# Antibody substitutions against a HicA family toxin

The target was a type II toxin-antitoxin system HicA family toxin from Planctomycetota.

Target sequence, possibly a single domain: MKRLSGKDMCRALERKGWRFARIKSSHHIYISPDGLRSVPVPVHGNKTLPIGTQRVFMRQTGLSTADL

Starting antibody Fv, numbered sequentially along each chain: VH: EVKLEESGAELVRPGASVTLSCAASGYTFTDYDMHWVKQPPVGGLEWIGTLNPLVGTAAYNQNFKGRATLTADKSSSTAYMELRSLTSEDSAVYYCTRLFFDVEDDEIVQYLDYWGQGTSVTVSS VL: DIQMTQSPSSLSASLGGKVTITCQSSQDIYKNLGWYQHKPGKGPRLLIHYASRLEPDIPSRFSGSGSGRDYSFSISNLEPEDTATYYCLQTESLPFTFGAGTKLELK

Predicted complex (target, then binder):
Amino acid sequence: MKRLSGKDMCRALERKGWRFARIKSSHHIYISPDGLRSVPVPVHGNKTLPIGTQRVFMRQTGLSTADL
Amino acid sequence: EVKLEESGAELVRPGASVTLSCAASGYTFTDYDMHWVKQPPVGGLEWIGTLNPLVGTAAYNQNFKGRATLTADKSSSTAYMELRSLTSEDSAVYYCTRLFFDVEDDEIVQYLDYWGQGTSVTVSS
Amino acid sequence: DIQMTQSPSSLSASLGGKVTITCQSSQDIYKNLGWYQHKPGKGPRLLIHYASRLEPDIPSRFSGSGSGRDYSFSISNLEPEDTATYYCLQTESLPFTFGAGTKLELK
Repeated sequence: MKRLSGKDMCRALERKGWRFARIKSSHHIYISPDGLRSVPVPVHGNKTLPIGTQRVFMRQTGLSTADL
Repeated sequence: EVKLEESGAELVRPGASVTLSCAASGYTFTDYDMHWVKQPPVGGLEWIGTLNPLVGTAAYNQNFKGRATLTADKSSSTAYMELRSLTSEDSAVYYCTRLFFDVEDDEIVQYLDYWGQGTSVTVSS
Repeated sequence: DIQMTQSPSSLSASLGGKVTITCQSSQDIYKNLGWYQHKPGKGPRLLIHYASRLEPDIPSRFSGSGSGRDYSFSISNLEPEDTATYYCLQTESLPFTFGAGTKLELK
């Protein structure tokens, strides 16, 4: 599985229609295309996300490995 | 201090509508989704729906779809639930509650952290 | 919809004792499970989130554990104020669903 940084995750979400809402601490908050869900994306420069965090993001947002 | 203050008790007739309010304070109202939960006099808790107060979108439990409407007024930091076509089965205590979410120890977590005191609705013929 | 099966429906226990309550989900909820205390006339109070993480100001005699589909909650050193109804709640996916509740009474 391709490993993403928080910044890479933000770009993947944007490509799937998620919208940036705000920054809260080091978390970039995104709103789903239907407006019903928000997810916090941890952004720490160019560091890759822990693999468990990336898997949870993909499950909760519906991103597939093809979307990476 | 986070507080959710709900409107007072309601006594209504079958077939009527009621609007309940939930005034939020101690946090940025538009940062967190607001949820509503029903407690009937007998039985357990039932989730009604969620409202994103920033954009105004809502989703509902199928049992309430078409009868419930969730809205918010950003200027007063107040969430509202309208219930229509009331029957005796709608007699219950209704709670508003805030959905918290964040990343904790590299895991995404979400949970209902603060609750209102509840609004009693009694539907009597 | 994710079904939550909570056991037992009621408990009677002695002061200073210990009780354990369980919840089983119909599918993996990835520890997105909270435990709540509910007393008459008040809103539910969150005790534990993410299966095992105590809320601030909740005493350590409350504990939770579990993963996958199987979760448990315990209260040790029972005190009179622990008389309440306890619920689990899954927040993995909408609609959020509660266990049926456990009424705890102290002798």

All structures and changes in binding described here were computed, and none was measured.

1. The first candidate was heavy-chain Thr57→Val + Phe101→Asp. Thr57 had rested against target Gly35 and hydrogen-bonded to its backbone, while Phe101 lay across target Ile29, Ser38 and Pro40. The pair was predicted to impair binding relative to the starting design, which remained the baseline. No reliable complex emerged. A carboxylate would plausibly sit poorly on the largely nonpolar patch under Phe101, but this candidate alone could not separate the two substitutions.

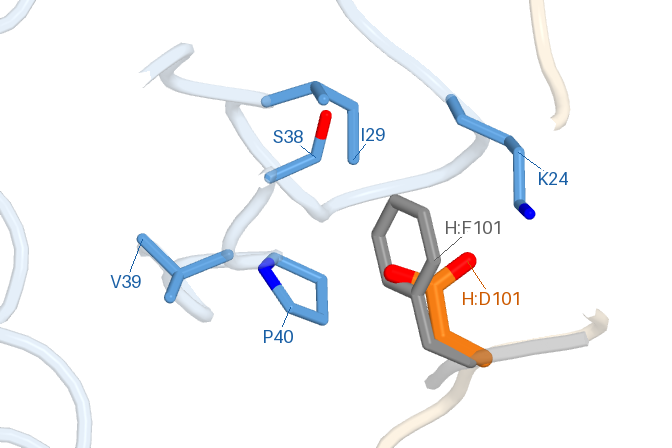
Heavy-chain Phe101→Asp, with the old side chain in gray, the new one in orange, and target Lys24, Ile29, Ser38, Val39 and Pro40 in blue. In every panel, a dashed line is a polar contact in that particular model; some don't hold up in repeat predictions, and the text doesn't count them.

2. Light-chain Asn32→Ser + Glu92→Asp shortened two side chains. Asn32 had only grazed target Arg59 and Gln60, whereas Glu92 formed a salt bridge with that arginine. The calculation disfavored the candidate and could not place it on the target with confidence. Aspartate keeps the charge but may have lacked the reach, although the serine could also have contributed.

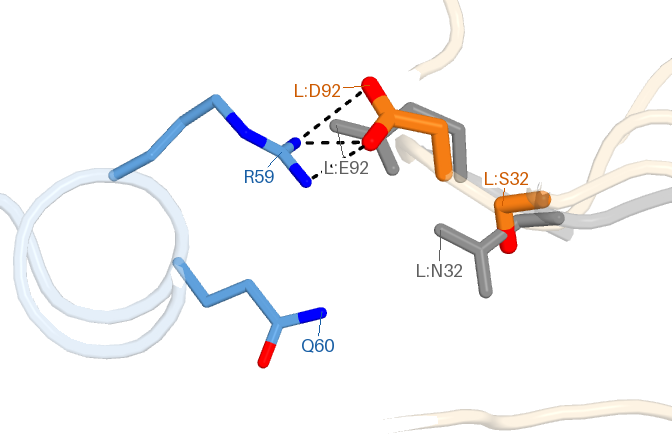
Light-chain Asn32→Ser + Glu92→Asp beside target Arg59 and Gln60.

3. Heavy-chain Thr57→Val was next made alone, in CDR-H2, where the threonine had hydrogen-bonded to the backbone of target Gly35. It was predicted to be advantageous and became the baseline. Valine, with a methyl in place of the hydroxyl, settled against target Leu36, and this nonpolar contact apparently outweighed the lost bond. The result also pointed to Phe101→Asp as the liability in the first candidate.

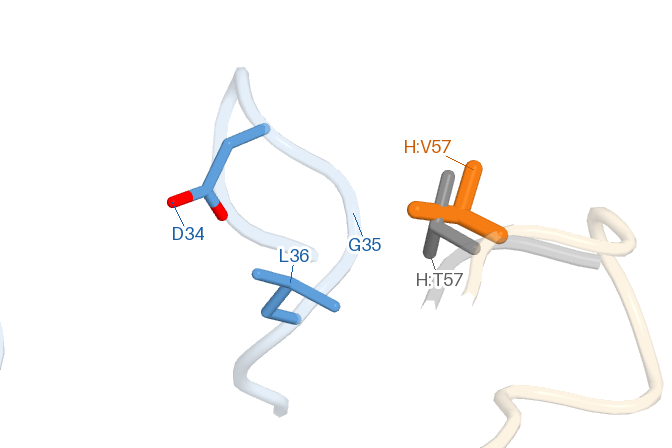
Heavy-chain Thr57→Val with target Asp34, Gly35 and Leu36.

4. Heavy-chain Asn52→Ser + Val55→Thr altered the same loop. Asn52 had hydrogen-bonded to the backbone of target Gly35, and Val55 lightly touched target Ile31 and Gly35. The result was a large predicted loss. Ser52 scarcely reached the glycine, while Thr55 bonded to its backbone and leaned on target Ile31. Heavy-chain Leu54 and Val57 also gained packing. The added contacts did not explain the loss, though the asparagine's particular bond may have been hard to replace.

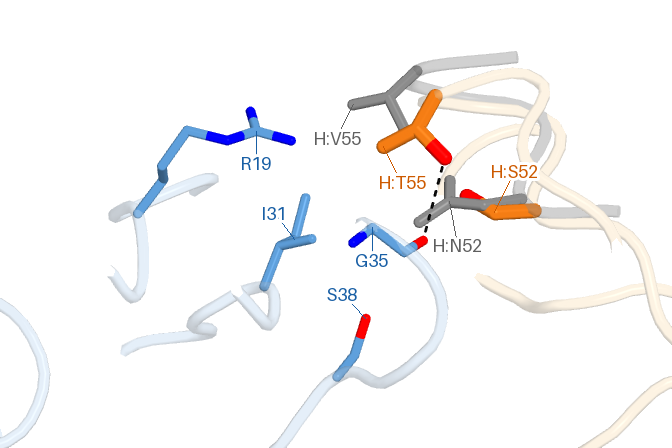
Heavy-chain Asn52→Ser + Val55→Thr near target Arg19, Ile31, Gly35 and Ser38.

5. Heavy-chain Tyr32→His replaced a CDR-H1 residue that had hydrogen-bonded to target Lys24. By the model, this candidate was much less likely to bind. His32 made no lasting contact, and other heavy-chain contacts shifted: Asp31 lost its backbone hydrogen bond to target Arg22, Phe101 left target Ile29, and Val103 left target His27. New contacts elsewhere, including a bond from light-chain Glu92 to target Gln60, apparently did not compensate.

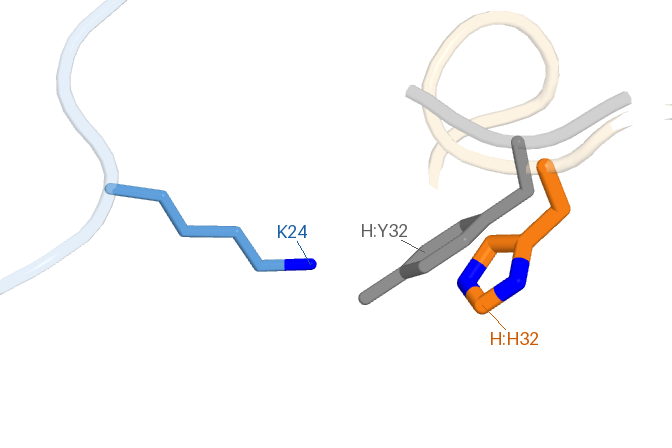
Heavy-chain Tyr32→His and target Lys24.

6. Heavy-chain Tyr32→His + Val103→Leu again removed the partner of target Lys24, and also lengthened a CDR-H3 residue that had sat against target His27, Pro40 and Pro42. The pair was predicted to improve binding, and both substitutions entered the baseline. His32 still had no steady partner. Leu103 rested on target Pro42, and heavy-chain Ile108 picked up target Val39. Since histidine alone had been damaging, the gain was attributable to leucine, perhaps because its longer side chain let the loop seat differently.

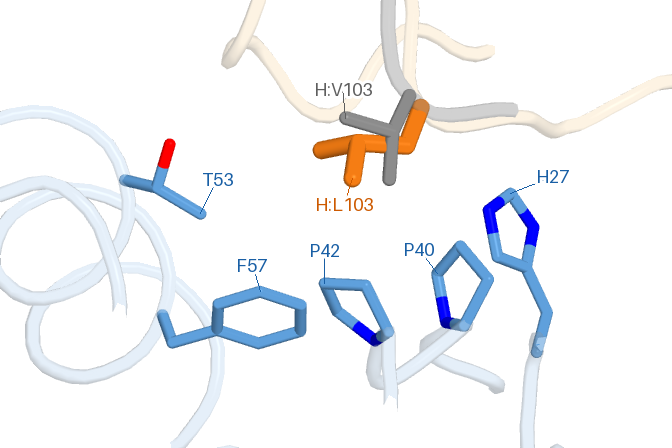
Heavy-chain Val103→Leu among target His27, Pro40, Pro42, Thr53 and Phe57.

7. This candidate combined heavy-chain Ile108→Pro + light-chain Tyr30→Ala. Ile108 had nestled among target Val39, Pro40, Val56, Phe57 and Gln60, and Tyr30 lay against target Arg59. It was strongly disfavored by the calculation, which gave no dependable binding geometry. Proline restricts the backbone and alanine removes an aromatic ring, so either could have undermined packing against the target helix.

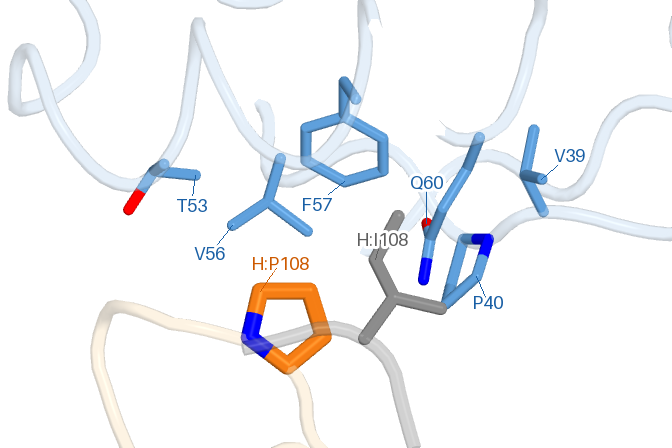
Heavy-chain Ile108→Pro with target Val39, Pro40, Thr53, Val56, Phe57 and Gln60.

8. Heavy-chain Ala59→Ile + Phe101→Tyr enlarged two contact residues. Ala59 had touched target Leu36, and Phe101 covered target Ile29, Ser38 and Pro40. The combination was predicted to be severely damaging. The complex was too uncertain to read contacts from. Crowding by the isoleucine and burial of the tyrosine hydroxyl were both plausible causes.

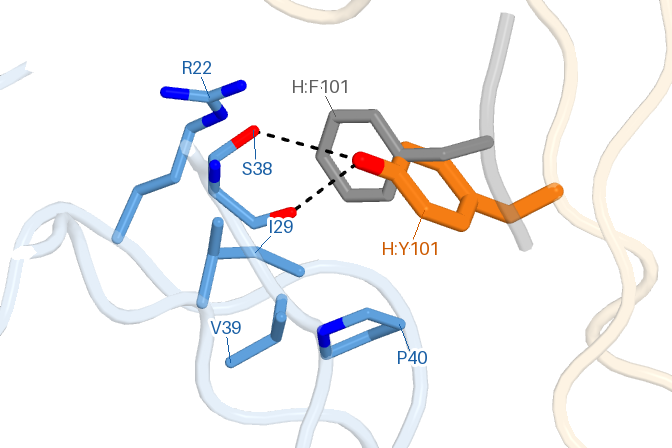
Heavy-chain Phe101→Tyr near target Arg22, Ile29, Ser38, Val39 and Pro40.

9. Light-chain Glu92→Ala removed the CDR-L3 carboxylate that had formed a salt bridge with target Arg59 and a hydrogen bond with target Gln60. A large predicted loss followed. Alanine made no persistent contact with the target, and a new contact between heavy-chain Phe101 and target Val39 was apparently little recompense. This polar part of the helix seemed to need a partner with both charge and reach, consistent with the earlier aspartate candidate.

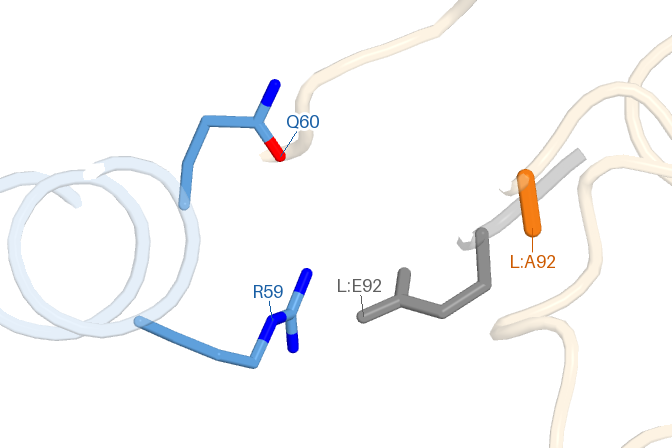
Light-chain Glu92→Ala opposite target Arg59 and Gln60.

10. Heavy-chain Asp33→Asn neutralized a CDR-H1 residue that had only brushed target Leu36. The calculation favored it, and it joined the baseline. Asn33 hydrogen-bonded to the backbone of that leucine, while heavy-chain Ile108 gave up its contact with target Pro40. An amide can donate a hydrogen bond to a backbone carbonyl, which a charged carboxylate cannot, and this probably explained the gain from a side chain of nearly identical size.

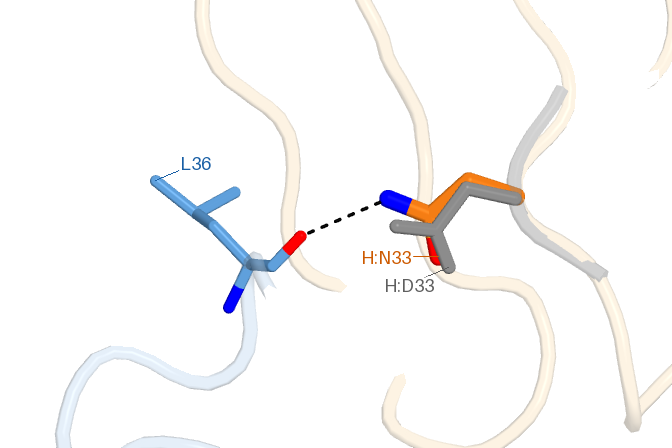
Heavy-chain Asp33→Asn beside target Leu36.

11. Heavy-chain Ile108→Asn put an amide where isoleucine had contacted target Val56, Phe57 and Gln60. It was predicted to impair binding. Asn108 touched target Pro40 and Phe57 and hydrogen-bonded to target Gln60, which lost its bond to light-chain Glu92. Heavy-chain Leu103 moved from target Pro42 to Lys24, His27 and Pro40, and heavy-chain Asp106 lost its backbone bond to target Thr53. A polar group on this hydrophobic surface seemed to unsettle the surrounding loop.

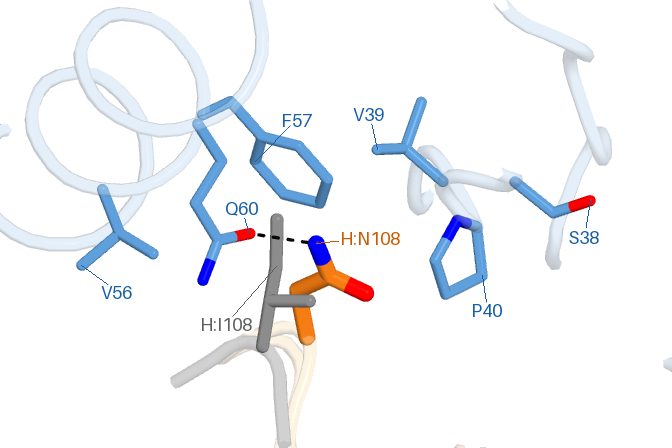
Heavy-chain Ile108→Asn among target Ser38, Val39, Pro40, Val56, Phe57 and Gln60.

12. Heavy-chain Asn52→Phe exchanged the amide bonded to the backbone of target Gly35 for an aromatic ring. The candidate was less likely to bind, by the model. Phe52 and heavy-chain Val55 both lay against target Ile31, but the backbone bonds from heavy-chain Asp31 to target Arg22 and from heavy-chain Asp106 to target Thr53 disappeared. Light-chain Leu94 also left target Leu36. As in the serine candidate, extra packing seemed a poor exchange for the asparagine's hydrogen bond.

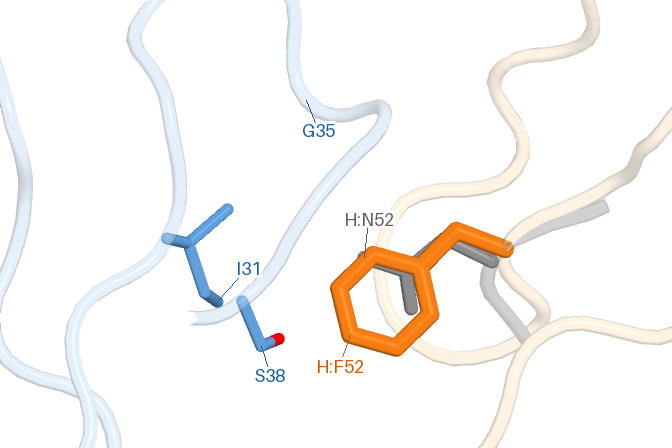
Heavy-chain Asn52→Phe with target Ile31, Gly35 and Ser38.

13. Heavy-chain Asp31→Ser + Leu103→Val removed a charge and restored the original valine. Asp31 had held target Arg22 through a salt bridge, packing and a backbone hydrogen bond, and Leu103 had rested on target Pro42. The predicted loss was large. Ser31 hydrogen-bonded to the arginine but offered no ion pair, Val103 contacted target His27 and Pro40, and light-chain Leu94 lost target Leu36. Both substitutions may have been costly, in unknown proportions.

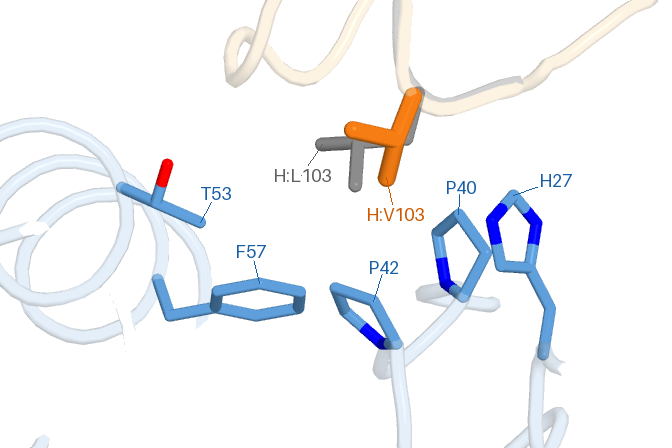
Heavy-chain Leu103→Val near target His27, Pro40, Pro42, Thr53 and Phe57.

14. Heavy-chain Asp31→Val + Asp106→Asn replaced two acids, the first paired with target Arg22 and the second bonded through its backbone to target Thr53. The calculation strongly disfavored the candidate. Val31 kept only packing against the arginine, whereas Asn106 touched target Pro50 and hydrogen-bonded to target Thr53. The missing salt bridge, shared with the previous candidate, was the likelier cause, although position 31 was never changed alone.

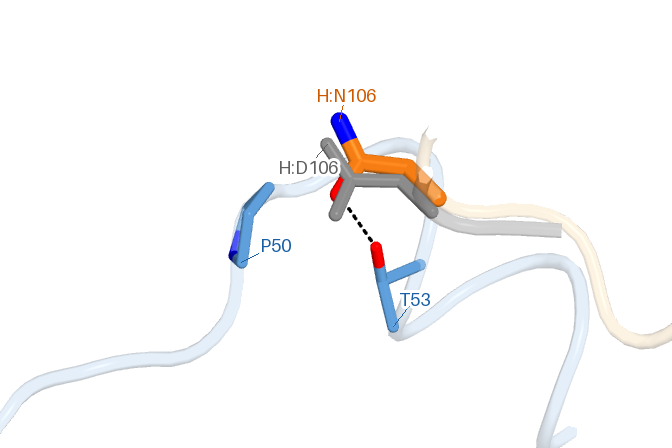
Heavy-chain Asp106→Asn beside target Pro50 and Thr53.

15. Heavy-chain Ala59→Val added two methyl groups to a side chain that had touched target Leu36. It was predicted to be highly damaging. Valine touched the same leucine, so the contacts offered no explanation. Together with the earlier candidate carrying isoleucine here, the result suggested little room for a branched side chain.

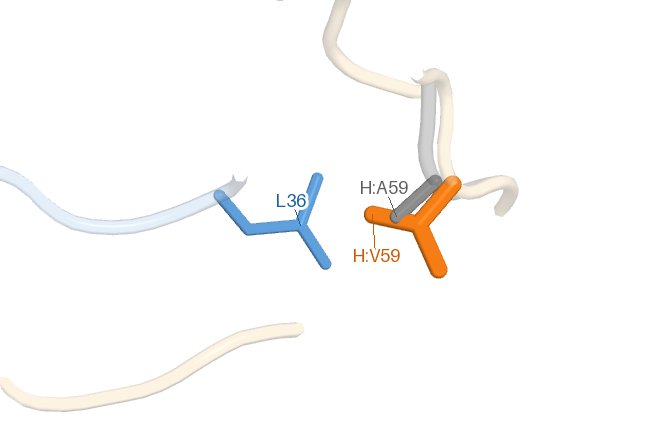
Heavy-chain Ala59→Val and target Leu36.

16. Heavy-chain Asn33→Arg placed a long, positive side chain where asparagine had bonded to the backbone of target Leu36. The outcome was a predicted loss. Arg33 kept such a bond and also lay against the leucine, and heavy-chain Ile108 regained target Pro40. However, light-chain Leu94 lost its contact with target Leu36. The arginine may have crowded it out, or its charge may have suited this basic target poorly.

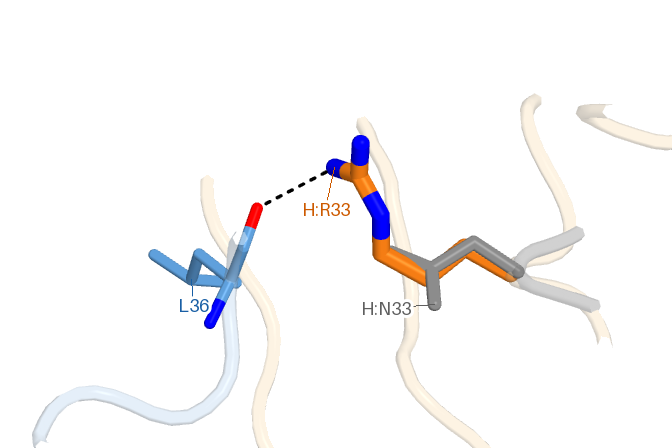
Heavy-chain Asn33→Arg next to target Leu36.

17. Heavy-chain Val57→Pro changed the CDR-H2 valine that had leaned on target Leu36. It was predicted to impair binding, and the baseline stood. Proline made only glancing contact with target Asp34 and Leu36. Its ring, tied back to the main chain, probably could not present a nonpolar surface where valine had.

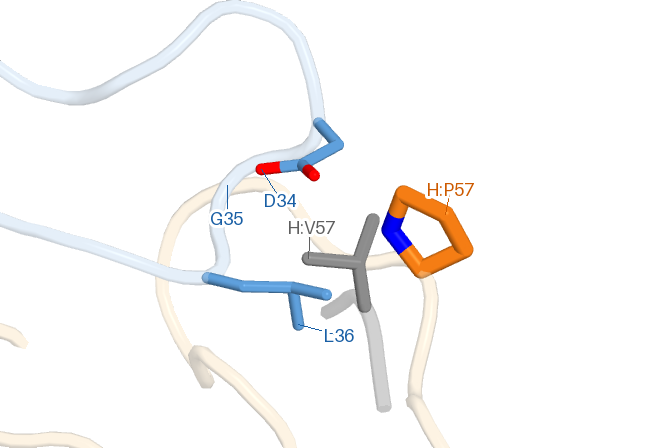
Heavy-chain Val57→Pro with target Asp34, Gly35 and Leu36.

The best design overall was candidate 10, which carried heavy-chain Tyr32→His + Asp33→Asn + Thr57→Val + Val103→Leu and an unchanged light chain. It showed a large predicted gain over the starting antibody, and its interface was modelled with confidence.

Final sequence: VH: EVKLEESGAELVRPGASVTLSCAASGYTFTDHNMHWVKQPPVGGLEWIGTLNPLVGVAAYNQNFKGRATLTADKSSSTAYMELRSLTSEDSAVYYCTRLFFDLEDDEIVQYLDYWGQGTSVTVSS VL: DIQMTQSPSSLSASLGGKVTITCQSSQDIYKNLGWYQHKPGKGPRLLIHYASRLEPDIPSRFSGSGSGRDYSFSISNLEPEDTATYYCLQTESLPFTFGAGTKLELK

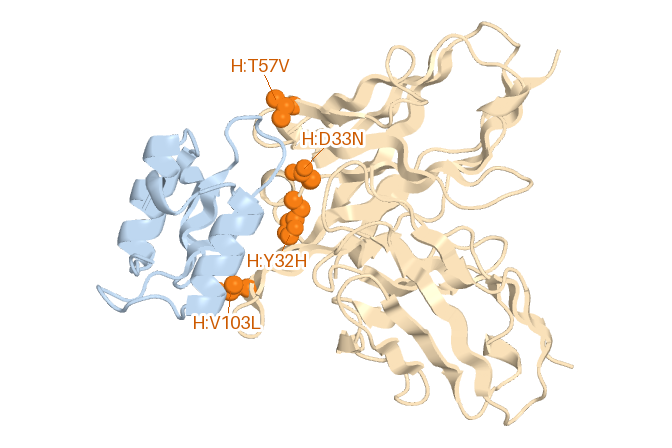
The whole final complex, with the target in pale blue, the antibody in pale orange and the side chains that differ from the start as orange spheres.

For this target, the predictions favored a hydrophobic CDR-H3 flanked by acids that meet arginines. Heavy-chain Phe101 covered target Ile29, Ser38 and Pro40 on the strands, heavy-chain Leu103 reached target Pro42, and heavy-chain Ile108 fitted against target Val56, Phe57 and Gln60 on the helix. The advantage of Leu103 was seen only alongside heavy-chain His32, which was disfavored on its own. Light-chain Glu92 engaged target Arg59 and Gln60, with light-chain Tyr30 lying against the same arginine. Heavy-chain Asp31 paired with target Arg22, though support for that acid came only from double substitutions.

Around the target's Gly35 and Leu36 loop, the predictions favored neutral amides at heavy-chain positions 33 and 52 to bond with the backbone, and valine at 57 and alanine at 59 to meet the leucine side chain. They argued against polar replacements at heavy-chain 101 and 108, removal of either salt bridge, added bulk at heavy-chain 33, 52 or 59, and proline at heavy-chain 57. Several disfavored candidates gained contacts, so a new contact is best judged by what it displaces elsewhere in the interface.